Q: The target is a 4Fe-4S ferredoxin iron-sulfur binding domain-containing protein.

Target sequence: MKVLMVDIDKCTGCRACEYACSFAHNGDFNPLNSRIHISEFLDDFVFVPTYCTQCNEAYCVDVCPTKALGRSQSGIVELDYNKCIGCKQCVIACPWGNIKLSSDSKRVIKCDLCGGDPKCVKVCHAGALEFVDVEDAVLDKQIRAAANLKRTAMVGV

Starting minibinder sequence: SELFRYRHEANIPGMTPDDNEDYQLVMIILASMIHSVREQLLLMGKSPEEIEERIAKLEERGKILIEMYKNGVSIEEMKKIFKEMRKMVLQ

Folding the sequences together gives this model.
């Protein structure tokens, strides 16, 4: 299964990902309708994209009283609006705050990876956002962690 | 702060849902870059006159980039050029 991955050191805070997400799902350029969010830490010039991780243990699925939230065959956690009653339990249950209400329709909105073609990745000119297989992401993190440990051991700390 | 994410509803002139997807992506990148560079120059303490002068240069280079896309330059090559253009304008 492919997921979003971020290298926050590369993020420029341009918000192209928010605009592309809002446009793809809502036909507008309103960050309030985006399902990915940039948090700005301007004192440090740090920008952190936050997004749905498509959790294996999805609290939003577990709390949904009508099973409107479920996992597709590709592993994407999706919302069936025909079953949704608007109770907002999933909004409360997400530990990351990645489920919200749209600004216009007040419907619950959640990232669906654009059905496997995430526009937020396509517009990320800095290369901060990637759409990768989970196994490749694990390998990349292991290599980075080992390099950091090697560097630390070589400097004598 | 978190509050900045809610104040930047944008209008991207000349773009519609019916436009070619790669064109839409290029236009989104350019509009987003203009907005974020303006914000960063303001935070760096640049005067309004200097900000508008640098943004005008960014907009002019953006027109050239749109023409390069129309002449067949790949979106991956465009992303590299956008990255370098941002660095130059912020110097």
């Amino acid at each position: 299964m492919k997921v979003l991955m971020v290298d926050i050191d590369k993020c420029t805070g341009c918000r192209a990902c928010e605009y592309a997400c809002s446009f793809a799902h809502n036909g507008d350029f309103n960050p309030l309708n985006s399902r990915i969010h940039i948090s700005e830490f301007l004192d440090d010039f740090v920008f952190v994209p936050t997004y749905c991780t498509q959790c294996n243990e999805a609290y939003c699925v577990d709390v949904c009283p009508t099973k409107a939230l479920g996992r597709s065959q590709s592993g994407i956690v999706e919302l069936d609006y025909n079953k949704c009653i608007g109770c907002k339990q999933c909004v409360i249950a997400c530990p990351w705050g990645n489920i919200k209400l749209s600004s216009d329709s007040k419907r619950v909105i959640k990232c669906d990876l654009c059905g496997g073609d995430p526009k937020c990745v396509k517009v990320c000119h800095a290369g901060a956002l990637e759409f990768v297989d989970v196994e490749d992401a694990v390998l990349d993190k292991q290599i980075r962690a080992a390099a950091n440990l090697k560097r630390t051991a070589m400097v004598g700390v | 702060s978190e509050l900045f994410r809610y104040r930047h509803e944008a209008n991207i002139p000349g773009m519609t849902p019916d436009d070619n997807e790669d064109y839409q992506l290029v236009m989104i990148i350019l509009a987003s870059m203009i907005h974020s560079v303006r914000e960063q120059l303001l935070l760096m303490g640049k005067s309004p006159e200097e900000i508008e002068e640098r943004i005008a240069k960014l907009e002019e280079r953006g027109k050239i980039l749109i023409e390069m896309y129309k002449n067949g330059v790949s979106i991956e090559e465009m992303k590299k050029i956008f990255k370098e253009m941002r660095k130059m304008v912020l110097q």

A: The structures and binding effects described here, however plausible, are computed predictions rather than measurements.

Q: Is the variant with binder swaps T16→N and L43→E predicted to improve on the starting design?

A: Yes, it improves, and becomes the baseline. In helix 1, E43 keeps the leucine's contact with target L42 and adds target F45. Loop residue 16 only grazes target F23 either way. The contacts point toward position 43, but neither swap is tested alone.

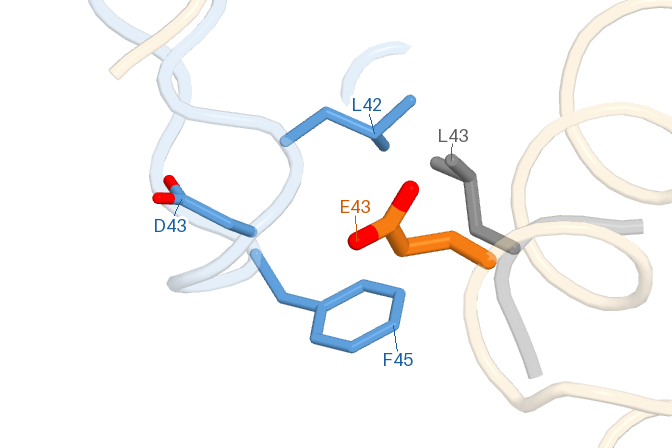
L43→E beside target L42, D43 and F45, with the old side chain gray, the new one orange and target residues blue. Throughout, dashed lines are the polar contacts of just the one model drawn; the description keeps to bonds found in a majority of the models.

Q: Is E43→K predicted to harm binding?

A: No, it is neutral, so E43 stays. Lysine still lies against target L42 and F45 and adds a salt bridge to target D43, with no net benefit. Either charge seems acceptable here.

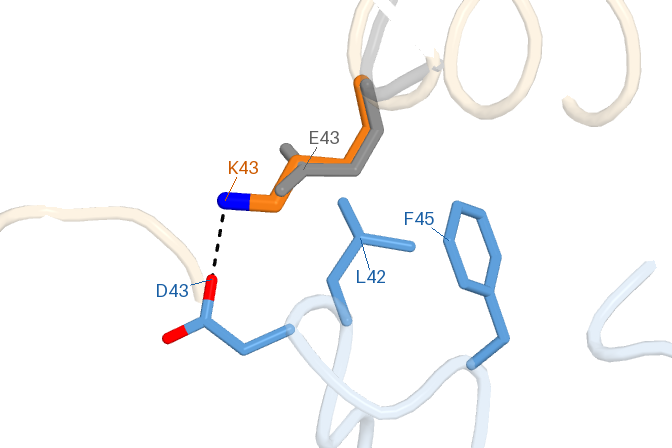
E43→K beside target L42, D43 and F45.

Q: Do F82→N and K83→H together leave predicted binding increased, decreased or unchanged?

A: Greatly decreased. In the baseline's helix 3, F82 rests on target H125, while K83 skims target H125 and A126. The variant cannot be placed reliably on the target. Losing the aromatic contact may be responsible, but the swaps cannot be separated.

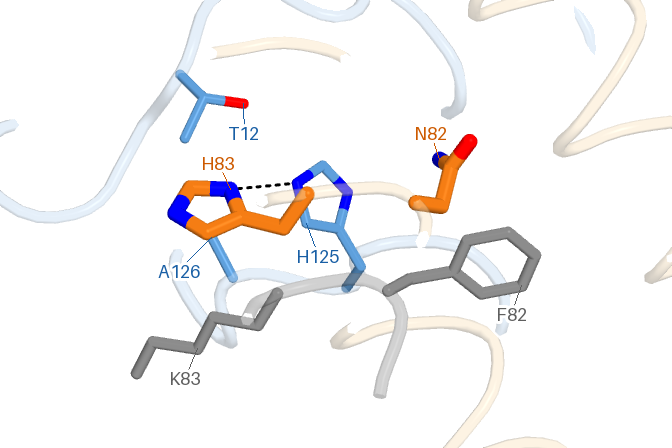
F82→N and K83→H near target T12, H125 and A126.

Q: Is R86→S expected to increase affinity?

A: No, a large decrease is expected. R86, in helix 3, leans on target T12, and with serine no dependable binding arrangement emerges. Serine is probably too short to span that gap.

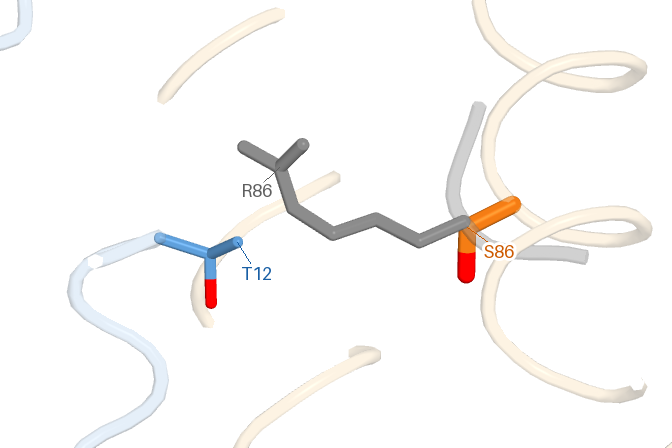
R86→S near target T12, with the variant laid onto the baseline's pose.

Q: Is E2→D predicted to improve on the baseline?

A: No, it is roughly equal and is not kept. E2, in the binder's opening loop, only brushes target E40, and the shorter aspartate makes no lasting contact. There seems to be little to lose.

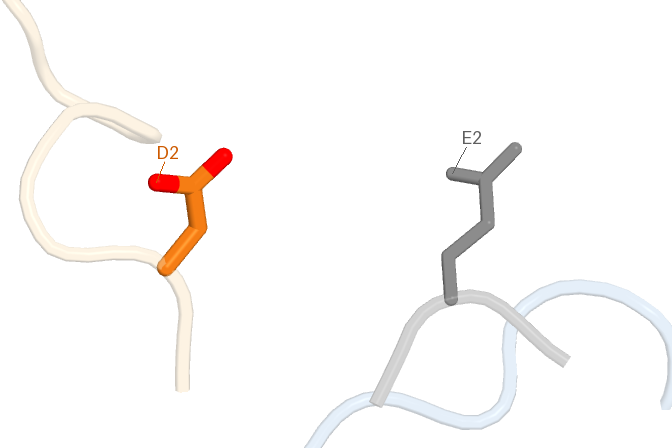
E2→D, with the old binder laid onto the new pose and no target residue close enough to draw.

Q: Is K83→R deleterious to modelled binding?

A: No, it is advantageous and joins the baseline. Where lysine hardly reaches target H125 and A126, arginine settles against both and hydrogen-bonds to the H125 backbone. Its longer reach and broad guanidinium group, a good hydrogen-bond donor, likely explain the gain.

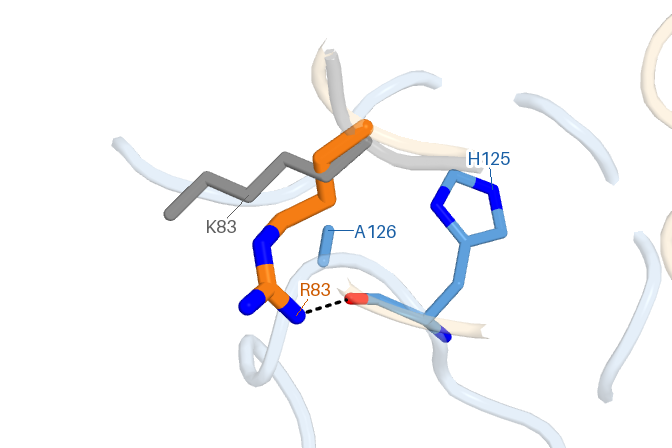
K83→R beside target H125 and A126.

Q: How would you classify the predicted effect of R7→W on binding?

A: Essentially unchanged, so R7 stays. This loop arginine touches target R15 and P31, near the like charges of target R15 and K100. Tryptophan instead meets target Y19 through packing and a backbone hydrogen bond. Elsewhere, binder D22 gains a salt bridge to target K122, while binder A10 loses its backbone bond to target F29. The gains and losses may cancel.

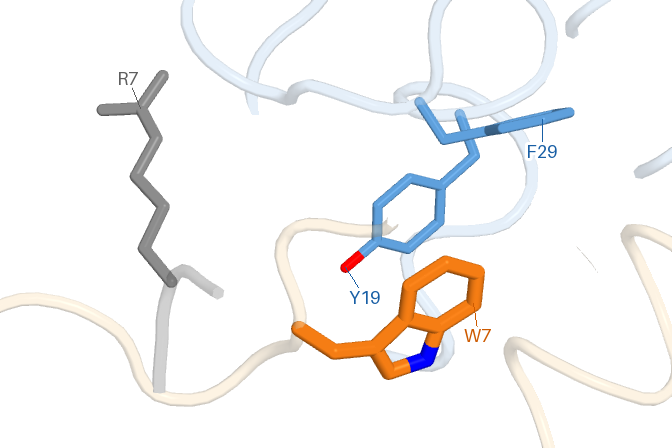
R7→W near target Y19 and F29, with the old binder laid onto the new pose.

Q: Should we expect higher affinity from E43→M?

A: No, lower affinity is expected. In the current baseline, E43 contacts target L42, D43 and F45; methionine retains only F45. Binder Q40 also loses target F47, and binder M44 loses target F45. Given the leucine and lysine results, this site appears to prefer a long charged side chain to a hydrophobic one.

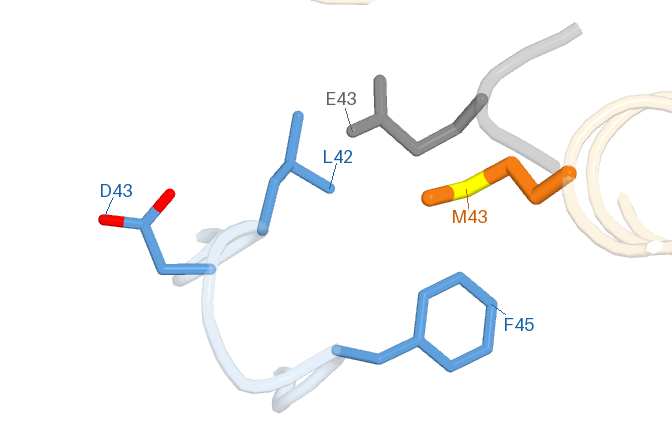
E43→M beside target L42, D43 and F45.

Q: Is the E9→K variant a predicted improvement?

A: No, it is about level, and E9 remains. Both residues sit against target N30 from the binder's loop, suggesting that charge matters little here. A new backbone hydrogen bond between binder F4 and target E40 brings no evident benefit.

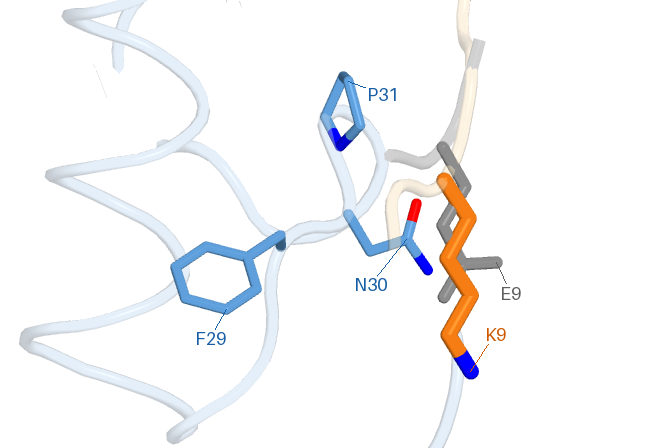
E9→K beside target F29, N30 and P31.

Q: Does R86→P damage predicted binding?

A: Yes, severely. The contact with target T12 disappears, and over in helix 1, binder Q40 loses target F45 and F47 while binder E43 loses target L42. Proline may distort helix 3, but serine also fares badly, so the missing arginine is the likelier common cause.

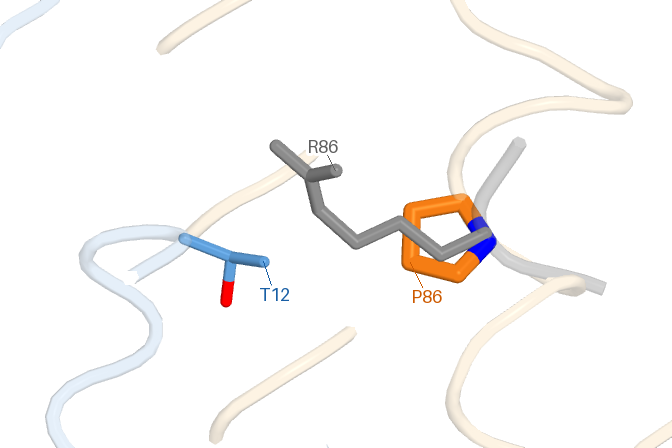
R86→P near target T12.

Q: With A10→S, is computed binding increased, decreased or unchanged?

A: About unchanged, so the baseline stands. In the loop, A10 rests on target Y19 and makes a backbone-to-backbone hydrogen bond with target F29. Serine only grazes F29, but binder E9 takes over that bond and binder H8 reaches target N30. The loop seems to compensate by shifting.

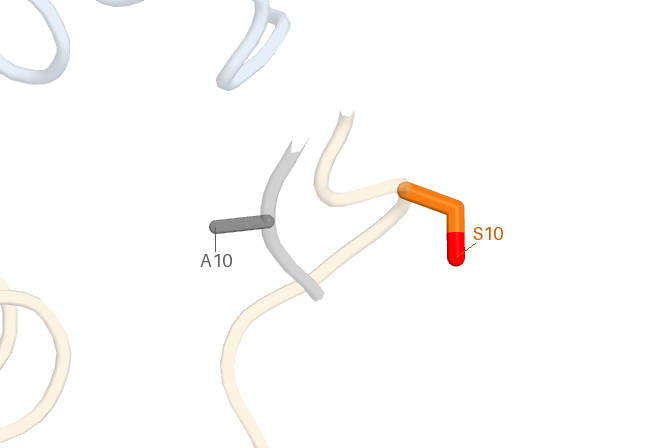
A10→S, with the old binder laid onto the new pose and no target residue near enough to draw.

Q: Are S32→K and Q40→I together expected to raise affinity?

A: No, a steep drop is expected, with no trustworthy bound structure. In the baseline's helix 1, S32 nestles against target C14, A16 and Y19, while Q40 touches target F45 and F47 and hydrogen-bonds to the target T12 backbone. Lysine may crowd its site, and isoleucine's side chain cannot make that bond; either or both could matter.

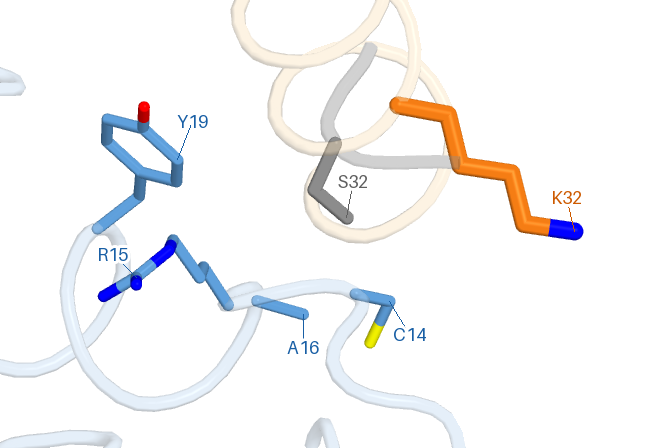
S32→K beside target C14, R15, A16 and Y19.

Q: Is the variant with I12→L and M33→Q predicted to beat the baseline?

A: No, it is a step backward. Loop residue 12 still touches target F29, and Q33 in helix 1 keeps methionine's contact with target H125, adding a hydrogen bond. Binder R86 gains one to target T12, but binder A10 loses its backbone bond to target F29. These contacts do not clearly explain the decline or single out either swap.

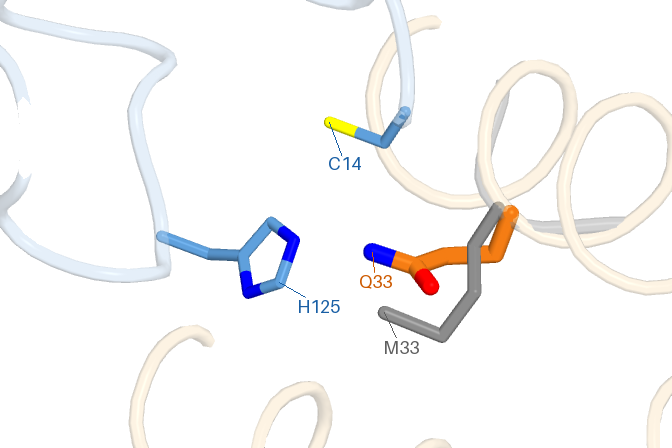
M33→Q beside target C14 and H125.

Q: Is I28→Q predicted to be deleterious?

A: Yes, strongly, and the variant has no reliable placement. From helix 1, I28 fits into a hydrophobic patch formed by target A16, A20, F29 and V123. Burying a polar amide there probably costs hydrogen bonds to water without replacing them.

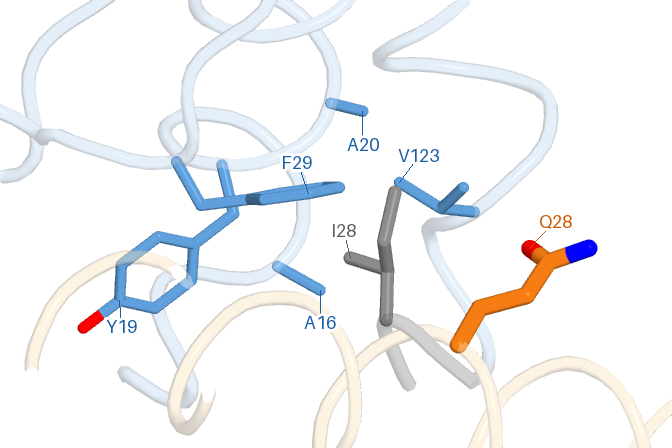
I28→Q among target A16, Y19, A20, F29 and V123.

Q: How would you classify A10→L for predicted binding?

A: Increased, and L10 enters the baseline. It preserves alanine's contact with target Y19 and backbone bond to target F29, while binder P17 now meets target F23. The larger nonpolar side chain may cover the tyrosine ring better than alanine or serine can.

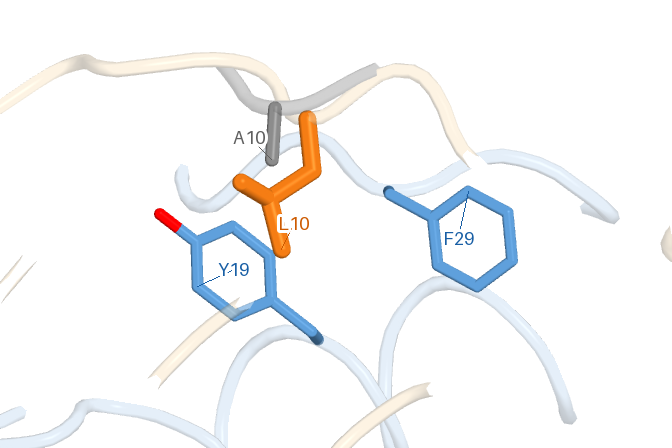
A10→L beside target Y19 and F29.

Q: Is I12→W expected to increase affinity?

A: No, a decrease is expected. Tryptophan keeps the contact with target F29 and adds target Y19, but binder H8 loses its backbone hydrogen bond to Y19. Binder R7 and E9 also part from target L32 and N30, respectively. The bulky ring seems to displace the neighbouring loop.

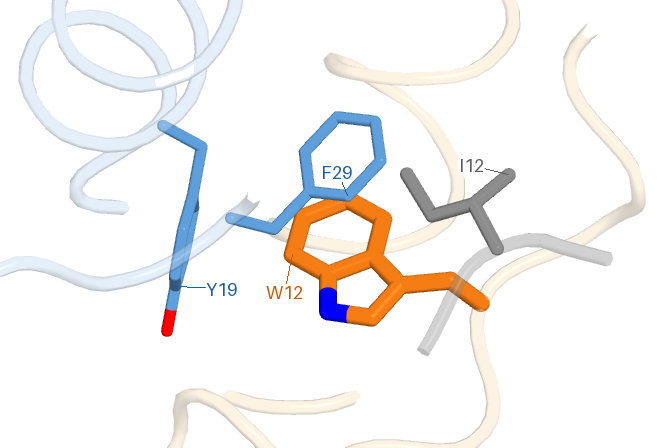
I12→W beside target Y19 and F29.

Q: Is K79→Q predicted to improve on the baseline?

A: No, it is a setback. In helix 3, glutamine keeps lysine's hydrogen bond to the target K122 backbone and its contact with target H125. Binder E43 slips off target D43, which hardly explains the result. Lysine's positive charge may matter.

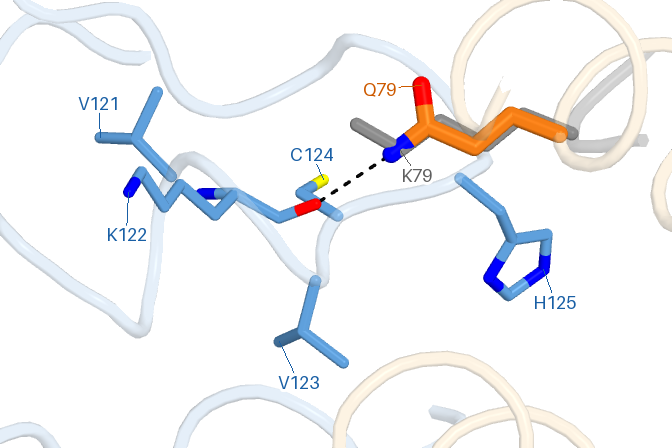
K79→Q beside target V121, K122, V123, C124 and H125.

Q: Is K79→T harmful to modelled binding?

A: Yes, very. Threonine still touches target H125 but loses the bond to the target K122 backbone, presumably for lack of reach. Contacts shift elsewhere too: binder I28 trades target V123 for Y19 and F23, and binder P17 and Q40 lose target F23 and F45, respectively.

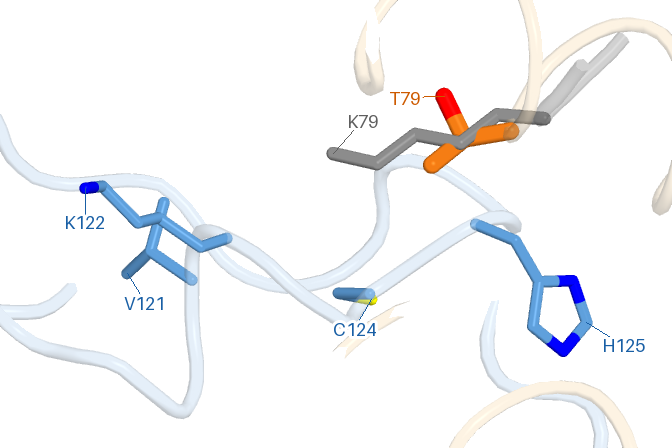
K79→T beside target V121, K122, C124 and H125.

Q: Which design ranks best overall?

A: The one carrying A10→L, T16→N, L43→E and K83→R. It is predicted to bind far better than the start, with a confidently modelled interface.

Its sequence: SELFRYRHELNIPGMNPDDNEDYQLVMIILASMIHSVREQLLEMGKSPEEIEERIAKLEERGKILIEMYKNGVSIEEMKKIFREMRKMVLQ

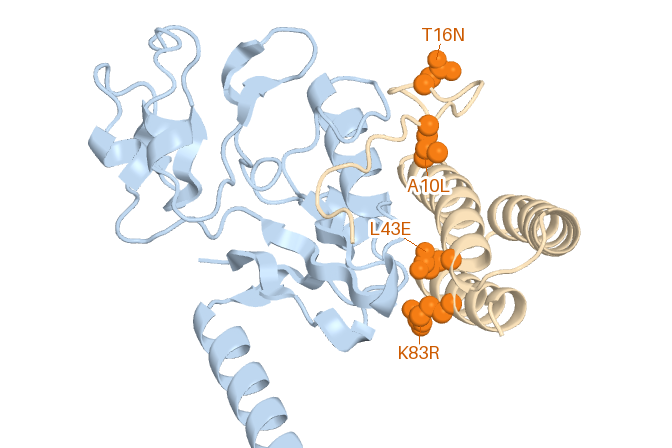
The whole final complex, with the target pale blue, the binder pale orange and side chains that differ from the start as orange spheres.

Q: What does this target want from a binder?

A: The predictions favor hydrophobic I28 on the target's A16, A20, F29 and V123 patch. They also favor long, positive side chains in helix 3: K79 and R83 bonding to the target backbone at K122 and H125, and R86 reaching target T12. Binder position 10 does best with leucine against target Y19, and position 43 with a long residue of either charge beside target L42 and F45. Keeping binder S32, M33, Q40 and F82 looks prudent, though that evidence comes from paired swaps.

Binder positions 2, 7 and 9 tolerate the swaps tried. The predictions argue against a polar residue at 28, a bulky ring at 12, methionine at 43, and shorter, uncharged residues at 79 or 86.